# Mutating a Nanobody against a Blue Copper Protein

The target is a blue (type 1) copper domain-containing protein from Nitrospirota.

Target sequence: MGAPLSKVEITIHDRQHGYETVGLTMPSHDTVIVVRNQDTVTHGFASNLFKDIEVRMEGGTEVKGKRFRSFHVDPGKTMTLHFETAPSKFDPVTGVAESLRYALWCDIHPEVKGELYIIETKGEIGGG

Starting nanobody, numbered sequentially along the chain: EVQLVESGGGLVQAGGSLRLSCVASGIIDDDYSMAWYRQPPGNERDWVATIILSKTFYADSVKGRFTVSRDNAKNTLYLQMNSLEPEDTATYYCWDFEEDIWGQGTLVTVSS

Backbone model:
Amino acid sequence: MGAPLSKVEITIHDRQHGYETVGLTMPSHDTVIVVRNQDTVTHGFASNLFKDIEVRMEGGTEVKGKRFRSFHVDPGKTMTLHFETAPSKFDPVTGVAESLRYALWCDIHPEVKGELYIIETKGEIGGG
Amino acid sequence: EVQLVESGGGLVQAGGSLRLSCVASGIIDDDYSMAWYRQPPGNERDWVATIILSKTFYADSVKGRFTVSRDNAKNTLYLQMNSLEPEDTATYYCWDFEEDIWGQGTLVTVSS
């Protein structure tokens, strides 16, 4: 049985508007991010979300250095990133898991930014 | 505490060339994304070129005329500007992505 699938769509219109993000993902989801570059220049797509995880990418170019990881998408192209989000992390004292926010940024144009949310939807069991 | 110092600006006739330098006070290497931005008089700062690893990227308005490069041994980022136009008149800034810092800028004035 595969994990549930989440789809996030990101459009880059130009450098002034940043990432336009539609959608979110959740813990333990198969996640696909579709990045559409509608600008006339190459854009990068980086996040701490991708640190130390397996990402299957199509339609782009992975750029990996000693201290960073980025995925580049050429003008007019669409790139997909497929990965599985980590399971919920529960605070060992409170027993609560919280939604997470990851910054997204372009390693080529620092003003091009966005956010991705991993939304915790599991409530406490039994009104707890 | 990296500091960036731009130099090489000046007055040049249209069609001419200039080479800008940006010297970093700390060590830079290929992993550092570094960029040139420019601010024309009365306008917002706008992107010109970026170098990361061995890759370079250019704004459409300068592609084919400007070349960004770096010499890691000298901790220096360069911008070679050829076929200059009056619209290239601006204060040019270098930027270091890792530290998120800017230099003081160097003025380029292109006369027609």
């Amino acid at each position: 049985m595969g994990a549930p699938l989440s789809k996030v769509e990101i459009t880059i219109h130009d450098r002034q508007h940043g990432y336009e993000t539609v959608g979110l993902t959740m813990p333990s989801h198969d996640t696909v991010i579709v990045v559409r570059n509608q600008d006339t220049v190459t854009h990068g797509f980086a996040s701490n979300l991708f640190k130390d995880i397996e990402v299957r990418m199509e339609g782009g170019t992975e750029v990996k250095g000693k201290r960073f990881r980025s995925f580049h998408v050429d003008p007019g192209k669409t790139m997909t990133l497929h990965f599985e989000t980590a399971p919920s992390k529960f605070d060992p004292v409170t027993g609560v898991a919280e939604s997470l926010r990851y910054a997204l940024w372009c390693d080529i144009h620092p003003e091009v930014k966005g956010e991705l949310y991993i939304i915790e939807t599991k409530g406490e069991i039994g009104g707890g | 505490e990296v500091q960036l110092v731009e130099s090489g600006g000046g007055l040049v006739q249209a069609g001419g060339s200039l080479r800008l330098s940006c010297v970093a006070s700390g060590i830079i290497d290929d992993d550092y994304s570094m960029a040139w931005y420019r601010q024309p008089p009365g306008n917002e700062r706008d992107w010109v070129a970026t170098i990361i690893l061995s890759k370079t990227f250019y704004a459409d308005s300068v592609k084919g005329r400007f070349t960004v490069s770096r010499d890691n041994a000298k901790n220096t980022l360069y911008l070679q500007m050829n076929s200059l136009e009056p619209e290239d008149t601006a204060t040019y800034y270098c930027w270091d992505f890792e530290e998120d810092i800017w230099g003081q800028g160097t003025l380029v004035t292109v006369s027609s």

Every structure and every binding outcome described here was computed; none was measured in a laboratory.

## T50S

The first variant changed Thr50, in CDR2 of the nanobody. In the starting design, its side chain hydrogen-bonded to the backbone of the target's Ile108 and rested against the same residue. T50S kept the hydroxyl but removed a methyl group.

Predicted affinity was essentially unchanged, so the starting design remained the current lead. Ser50 kept both contacts with Ile108. The likely reason for the tie is that the hydroxyl, which both residues carry, matters more here than the methyl.

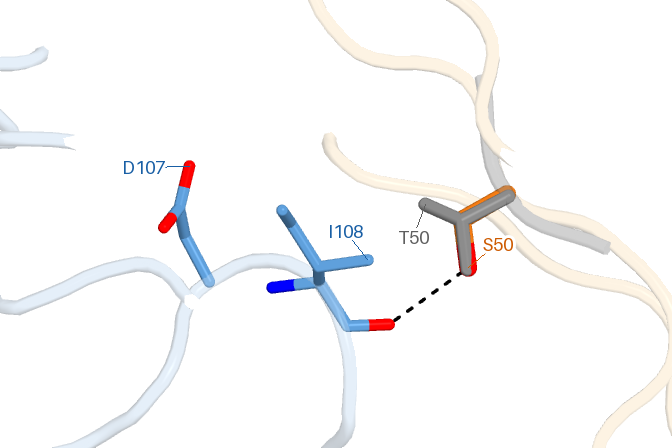
Close-up of T50S beside the target's Asp107 and Ile108, with the old side chain in gray, the new one in orange and the target's residues in blue. Only one of the repeated predictions is pictured each time, with dashes for its possible hydrogen bonds; the description keeps to bonds found in a majority of the models.

## Y32H

Tyr32 sits in CDR1, where its ring lay against the target's Arg67. Y32H put a smaller, more polar ring in its place.

This variant ranked better than the starting design and became the current lead. Yet His32 had only marginal contact with Arg67, less than Tyr32 had made. The contacts therefore don't explain the predicted gain.

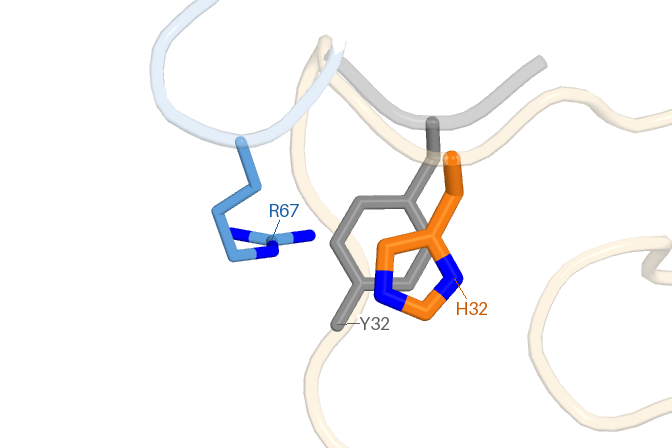
Close-up of Y32H beside the target's Arg67.

## Y58M and E98W

Two mutations came together on the Y32H lead. Tyr58, in CDR2, made slight contact with the target's Val41. Glu98, in CDR3, formed a salt bridge with Arg67. Y58M introduced a flexible, nonpolar side chain, and E98W exchanged a negative charge for a large aromatic ring.

Predicted affinity fell, and the lead was kept. Met58 had no steady contact with the target. Trp98 lost the salt bridge but lay against the target's Phe68 and Trp105. New aromatic contact evidently did not make up for whatever the pair cost, and the variant cannot say which mutation was responsible.

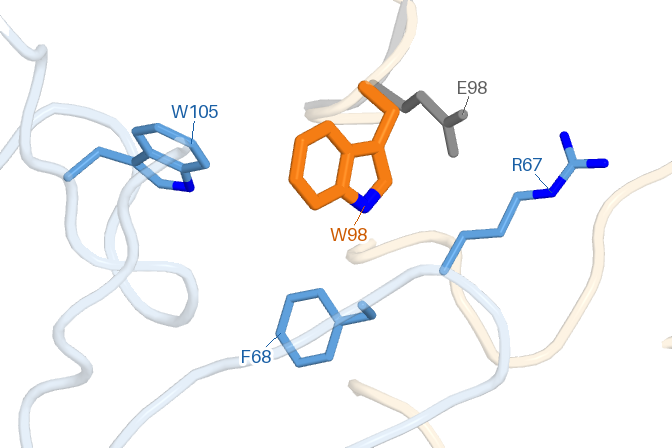
Close-up of E98W beside the target's Arg67, Phe68 and Trp105.

## L53I

Leu53, in CDR2, touched two hydrophobic residues of the target, Val63 and Phe68. L53I kept the size and greasy character of the side chain and changed only where it branches.

The two designs ranked about level, and the lead did not change. Ile53 still met Val63 but no longer made steady contact with Phe68. A similar hydrophobic side chain probably serves nearly as well at this position.

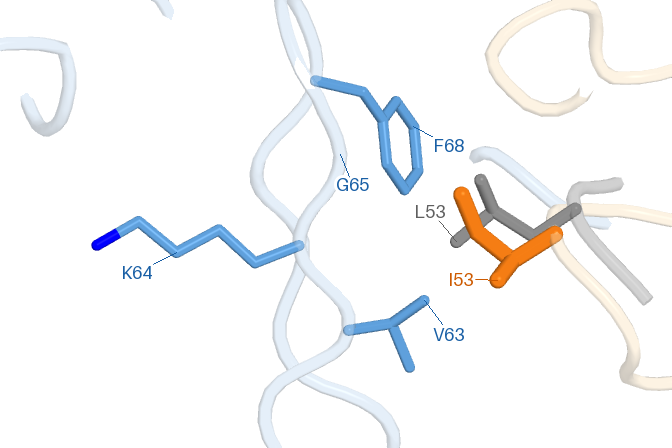
Close-up of L53I beside the target's Val63, Lys64, Gly65 and Phe68.

## S33D and I52T

The next pair joined CDR1 and CDR2. Ser33 hydrogen-bonded to the backbone of the target's Asp107, while Ile52 lay against Phe68 and Asp107. S33D added a negative charge, and I52T replaced a hydrophobic side chain with a smaller, more polar one.

The variant was inferior by the score and was not carried forward. The nanobody also settled in a different pose. Asp33 now contacted Gly65, Lys66 and Phe68 and hydrogen-bonded to the backbone of Lys66 and Arg67, while Thr52 touched Gly65 and Phe68. The added acid may have been drawn to this basic stretch of the target, but the two mutations cannot be separated.

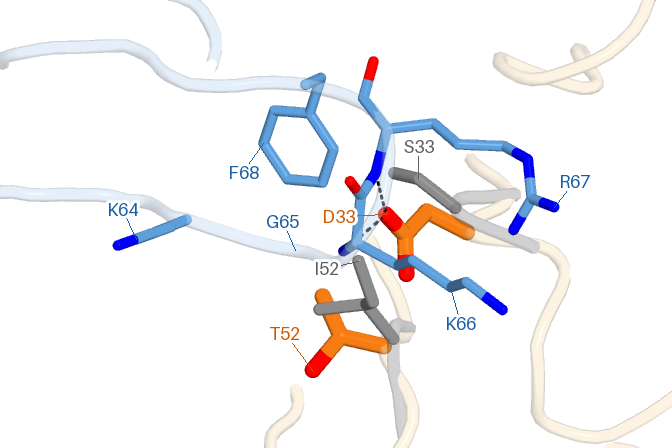
Close-up of S33D and I52T, with the old nanobody laid onto the new pose, beside the target's Lys64, Gly65, Lys66, Arg67 and Phe68.

## D31E and F97Q

Asp31, in CDR1, contacted the target's Gly65, Lys66 and Arg67 and hydrogen-bonded to the backbone of the last two. Phe97, in CDR3, lay against Trp105 and Pro110. D31E kept the negative charge on a longer side chain. F97Q turned an aromatic side chain into a polar one.

This variant was superior by the score and became the current lead, now carrying Y32H, D31E and F97Q. Glu31 kept the earlier contacts and added a salt bridge with Arg67, contact with Phe68 and a hydrogen bond to that residue's backbone. Gln97 hydrogen-bonded to the backbone of Cys106. Elsewhere, the nanobody's Asp60 lost a hydrogen bond to Thr40. The longer acid's added reach may have helped, but the gain belongs to the pair.

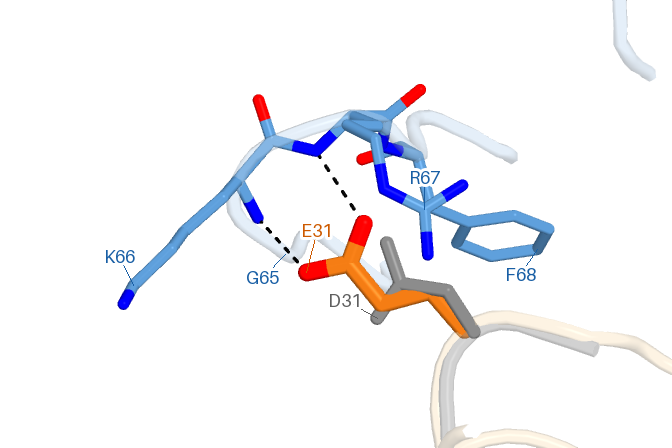
Close-up of D31E beside the target's Gly65, Lys66, Arg67 and Phe68.

## Q97N

This variant returned to the new Gln97, whose side chain hydrogen-bonded to the backbone of Cys106. Q97N kept the amide group but shortened the side chain.

There was no clear change in predicted affinity, and Gln97 stayed. Asn97 lost the hydrogen bond and only grazed Trp105, probably because it is shorter. That single bond therefore seems to contribute little to the ranking.

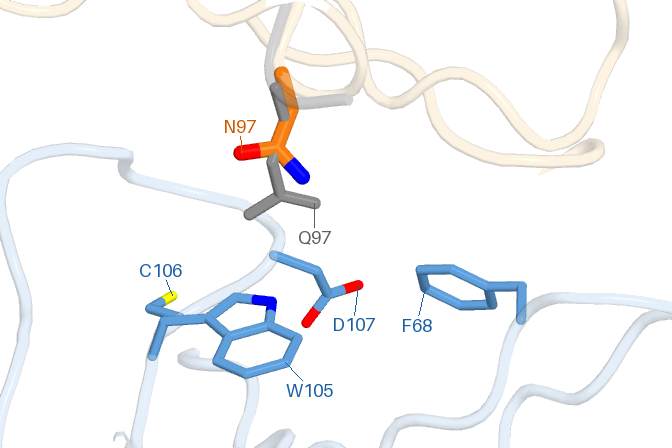
Close-up of Q97N beside the target's Phe68, Trp105, Cys106 and Asp107.

## D29N and F57Y

Asp29, in CDR1, formed a salt bridge with the target's Arg67. Phe57, in CDR2, sat against Thr42, His72 and Ile108. D29N removed a negative charge while keeping the side chain's size. F57Y added a hydroxyl to the ring.

Predicted affinity dropped sharply, and the lead stood. Tyr57 kept its predecessor's contacts and gained a hydrogen bond to His72, but Asn29 had little contact with Arg67. The salt bridges from Glu31 and Glu98 to Arg67 disappeared too, as did Gln97's hydrogen bond to Cys106. Loss of the charge at position 29 is a plausible cause, though this pair alone does not prove it.

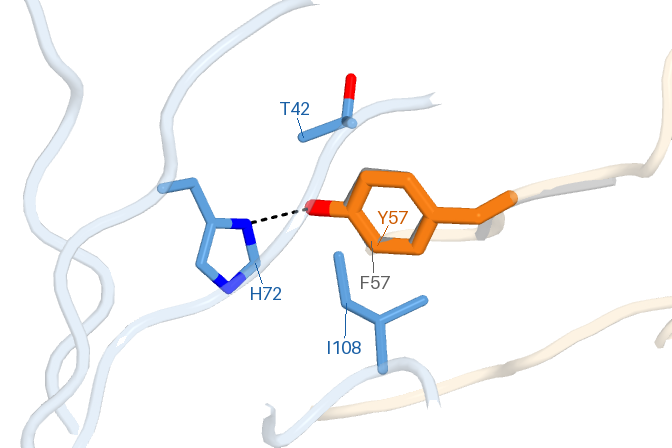
Close-up of F57Y beside the target's Thr42, His72 and Ile108.

## S33G

Here Ser33 was mutated alone. Its side chain hydrogen-bonded to the backbone of Asp107, and S33G removed that side chain altogether.

The variant ranked worse, leaving the lead in place. Gly33 made no steady contact with the target. Glu31 lost its salt bridge with Arg67 and its contact with Phe68, and Gln97 lost its hydrogen bond, while Asp60 regained one to Thr40. The missing hydroxyl probably accounts for part of the decline, since glycine cannot replace its hydrogen bond.

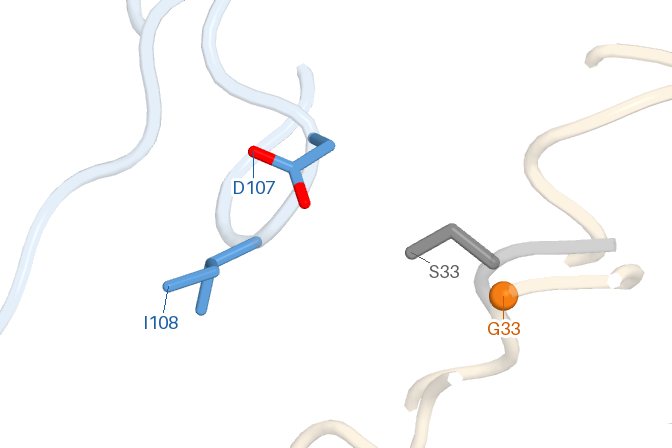
Close-up of S33G beside the target's Asp107 and Ile108.

## D100N

Asp100, in CDR3, had no steady contact with the target. D100N removed its negative charge with almost no change in size.

Predicted affinity held level, and Asp100 was retained. Asn100 made no steady contact either, although Gln97 again lost its hydrogen bond to Cys106. A residue this detached from the target probably has little direct influence on binding.

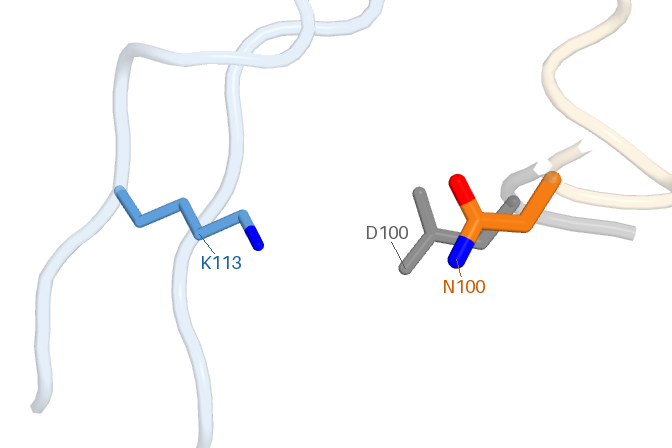
Close-up of D100N beside the target's Lys113.

## K55V and Q97R

Lys55, in CDR2, lay along the target's Val63, and Gln97 hydrogen-bonded to the backbone of Cys106. K55V gave a shorter, uncharged side chain, while Q97R gave a longer, positively charged one.

The pair lowered predicted affinity, so neither mutation was kept. Val55 had no steady contact with the target. Arg97 rested against Trp105 without the earlier hydrogen bond, and Glu98 lost its salt bridge with Arg67. A positive charge at position 97 may suit this basic neighborhood poorly, but the loss could equally come from K55V.

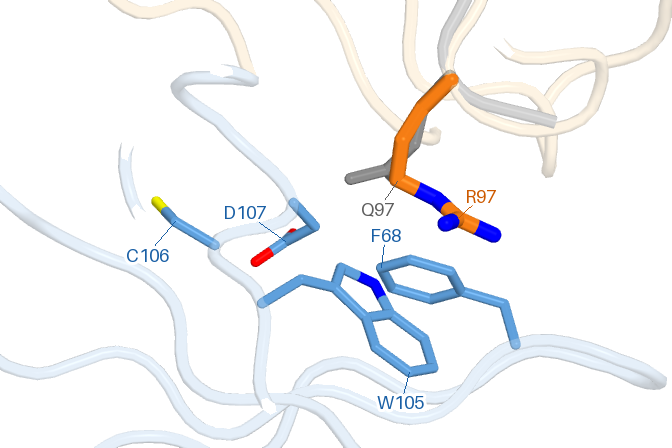
Close-up of Q97R beside the target's Phe68, Trp105, Cys106 and Asp107.

## D29W

Asp29 was now tested by itself. In the lead it formed a salt bridge with Arg67, and D29W replaced the small acid with a bulky, uncharged aromatic.

The variant ranked far worse and was dropped. Trp29 had no steady contact with the target, and the salt bridges from Glu31 and Glu98 to Arg67 were lost as well. Ile52 gained contact with Asp107 and Ile108, which did not compensate. Losing the negative charge opposite Arg67 is the likeliest reason, and the result fits the earlier decline with D29N.

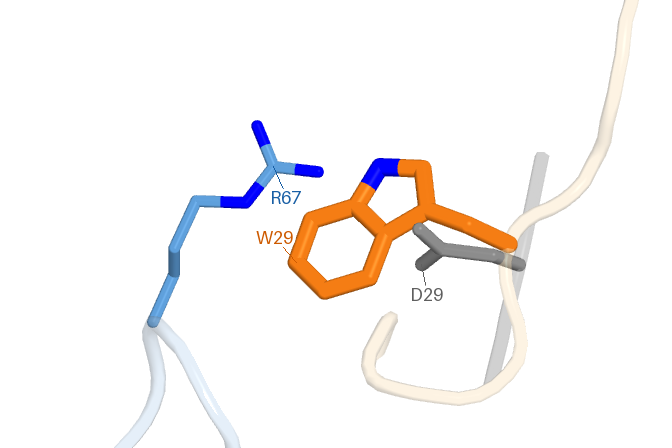
Close-up of D29W beside the target's Arg67.

## I52Y

Ile52, in CDR2, rested against the target's Phe68. I52Y put a larger aromatic side chain with a hydroxyl in its place.

Predicted affinity fell steeply, and Ile52 remained. The modelled position of this variant was too uncertain for Tyr52's contacts to be read. Its greater bulk may not fit here, but that is only a guess.

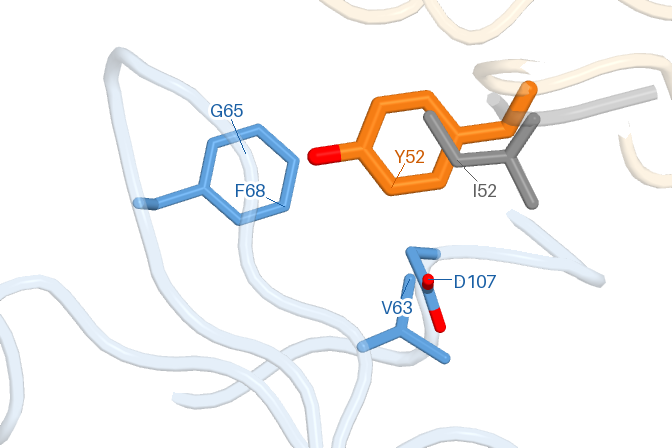
Close-up of I52Y beside the target's Val63, Gly65, Phe68 and Asp107.

## T50D

Thr50 still hydrogen-bonded to the backbone of Ile108 and touched that residue. T50D kept the side chain small but replaced its hydroxyl with a negatively charged group.

This variant ranked far below the lead, which was unaffected. The nanobody adopted a different pose, in which Asp50 formed a salt bridge with the target's Arg101. The new charge probably favored that arginine at the expense of the original arrangement.

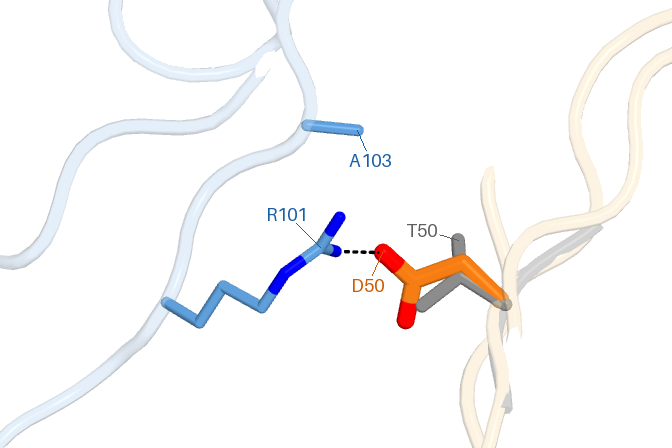
Close-up of T50D, with the old nanobody laid onto the new pose, beside the target's Arg101 and Ala103.

## E31N

Glu31 contacted Gly65, Lys66, Arg67 and Phe68, hydrogen-bonded to the backbone of the last three and formed a salt bridge with Arg67. E31N made the side chain shorter and neutral.

By the score, the variant was greatly inferior, and Glu31 was kept. Asn31 touched only Phe68, and Gln97 also lost its hydrogen bond to Cys106. Without a negative charge, position 31 probably matches this basic stretch much less well.

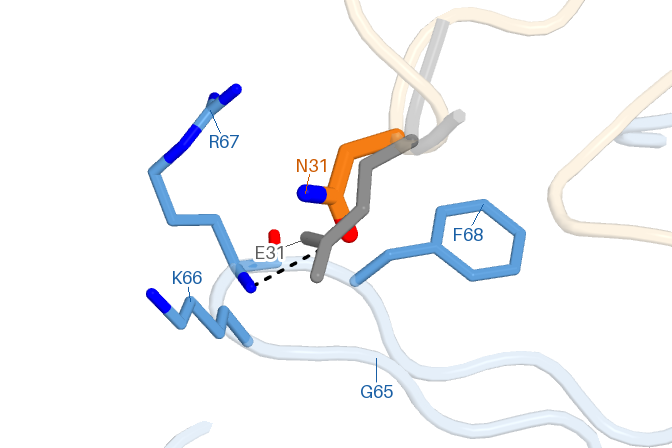
Close-up of E31N beside the target's Gly65, Lys66, Arg67 and Phe68.

## E98Q

Glu98 formed a salt bridge with Arg67. E98Q removed the charge while nearly preserving the side chain's size.

Predicted affinity was about the same, so the lead was not replaced. Gln98 made no steady contact with the target. The Glu98 salt bridge therefore seems dispensable, perhaps because Asp29 and Glu31 also offer negative charge to Arg67.

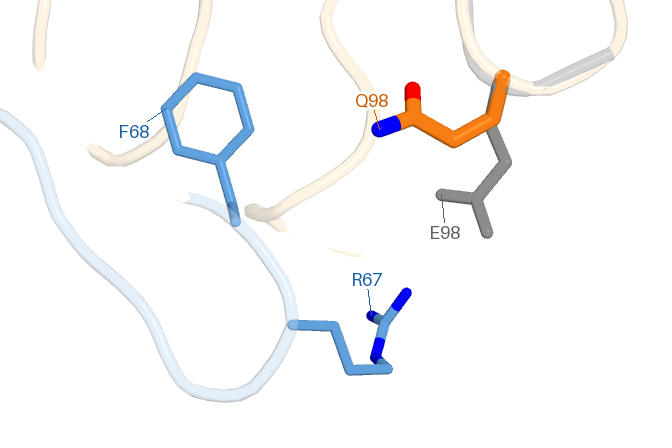
Close-up of E98Q beside the target's Arg67 and Phe68.

## The final design

The overall best design carries Y32H, D31E and F97Q, and its predicted affinity is far higher than that of the starting nanobody.

Final nanobody sequence: EVQLVESGGGLVQAGGSLRLSCVASGIIDDEHSMAWYRQPPGNERDWVATIILSKTFYADSVKGRFTVSRDNAKNTLYLQMNSLEPEDTATYYCWDQEEDIWGQGTLVTVSS

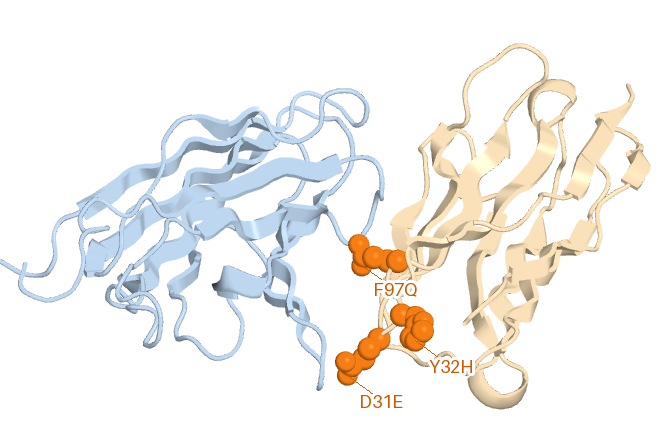
The whole final complex, with the target in pale blue, the nanobody in pale orange and the side chains that differ from the start as orange spheres.

## What this target wants from a binder

The predictions favor negative charge in CDR1 facing the target's Lys66 and Arg67. Asp29 and Glu31 matter most: single mutations that removed either charge were very costly. Glutamate may be better than aspartate at position 31, but that change was tested only alongside F97Q. A third acid, at position 98, appears optional.

Near Asp107 and Ile108, the predictions favor small hydroxyl side chains: serine at position 33, and threonine or serine at position 50. An acid at position 50 is best avoided, and one at position 33 looks doubtful, though it was tried only with I52T. Beside Phe68, isoleucine is preferred to tyrosine at position 52, while leucine and isoleucine perform alike at position 53.

Position 97 accepts glutamine or asparagine; arginine there is unpromising but was never tested alone. Histidine is favored over tyrosine at position 32 for reasons the contacts don't show. Tyr37, Asp46, Trp47 and Trp95 also touch the target, but they were never varied, so their importance remains open.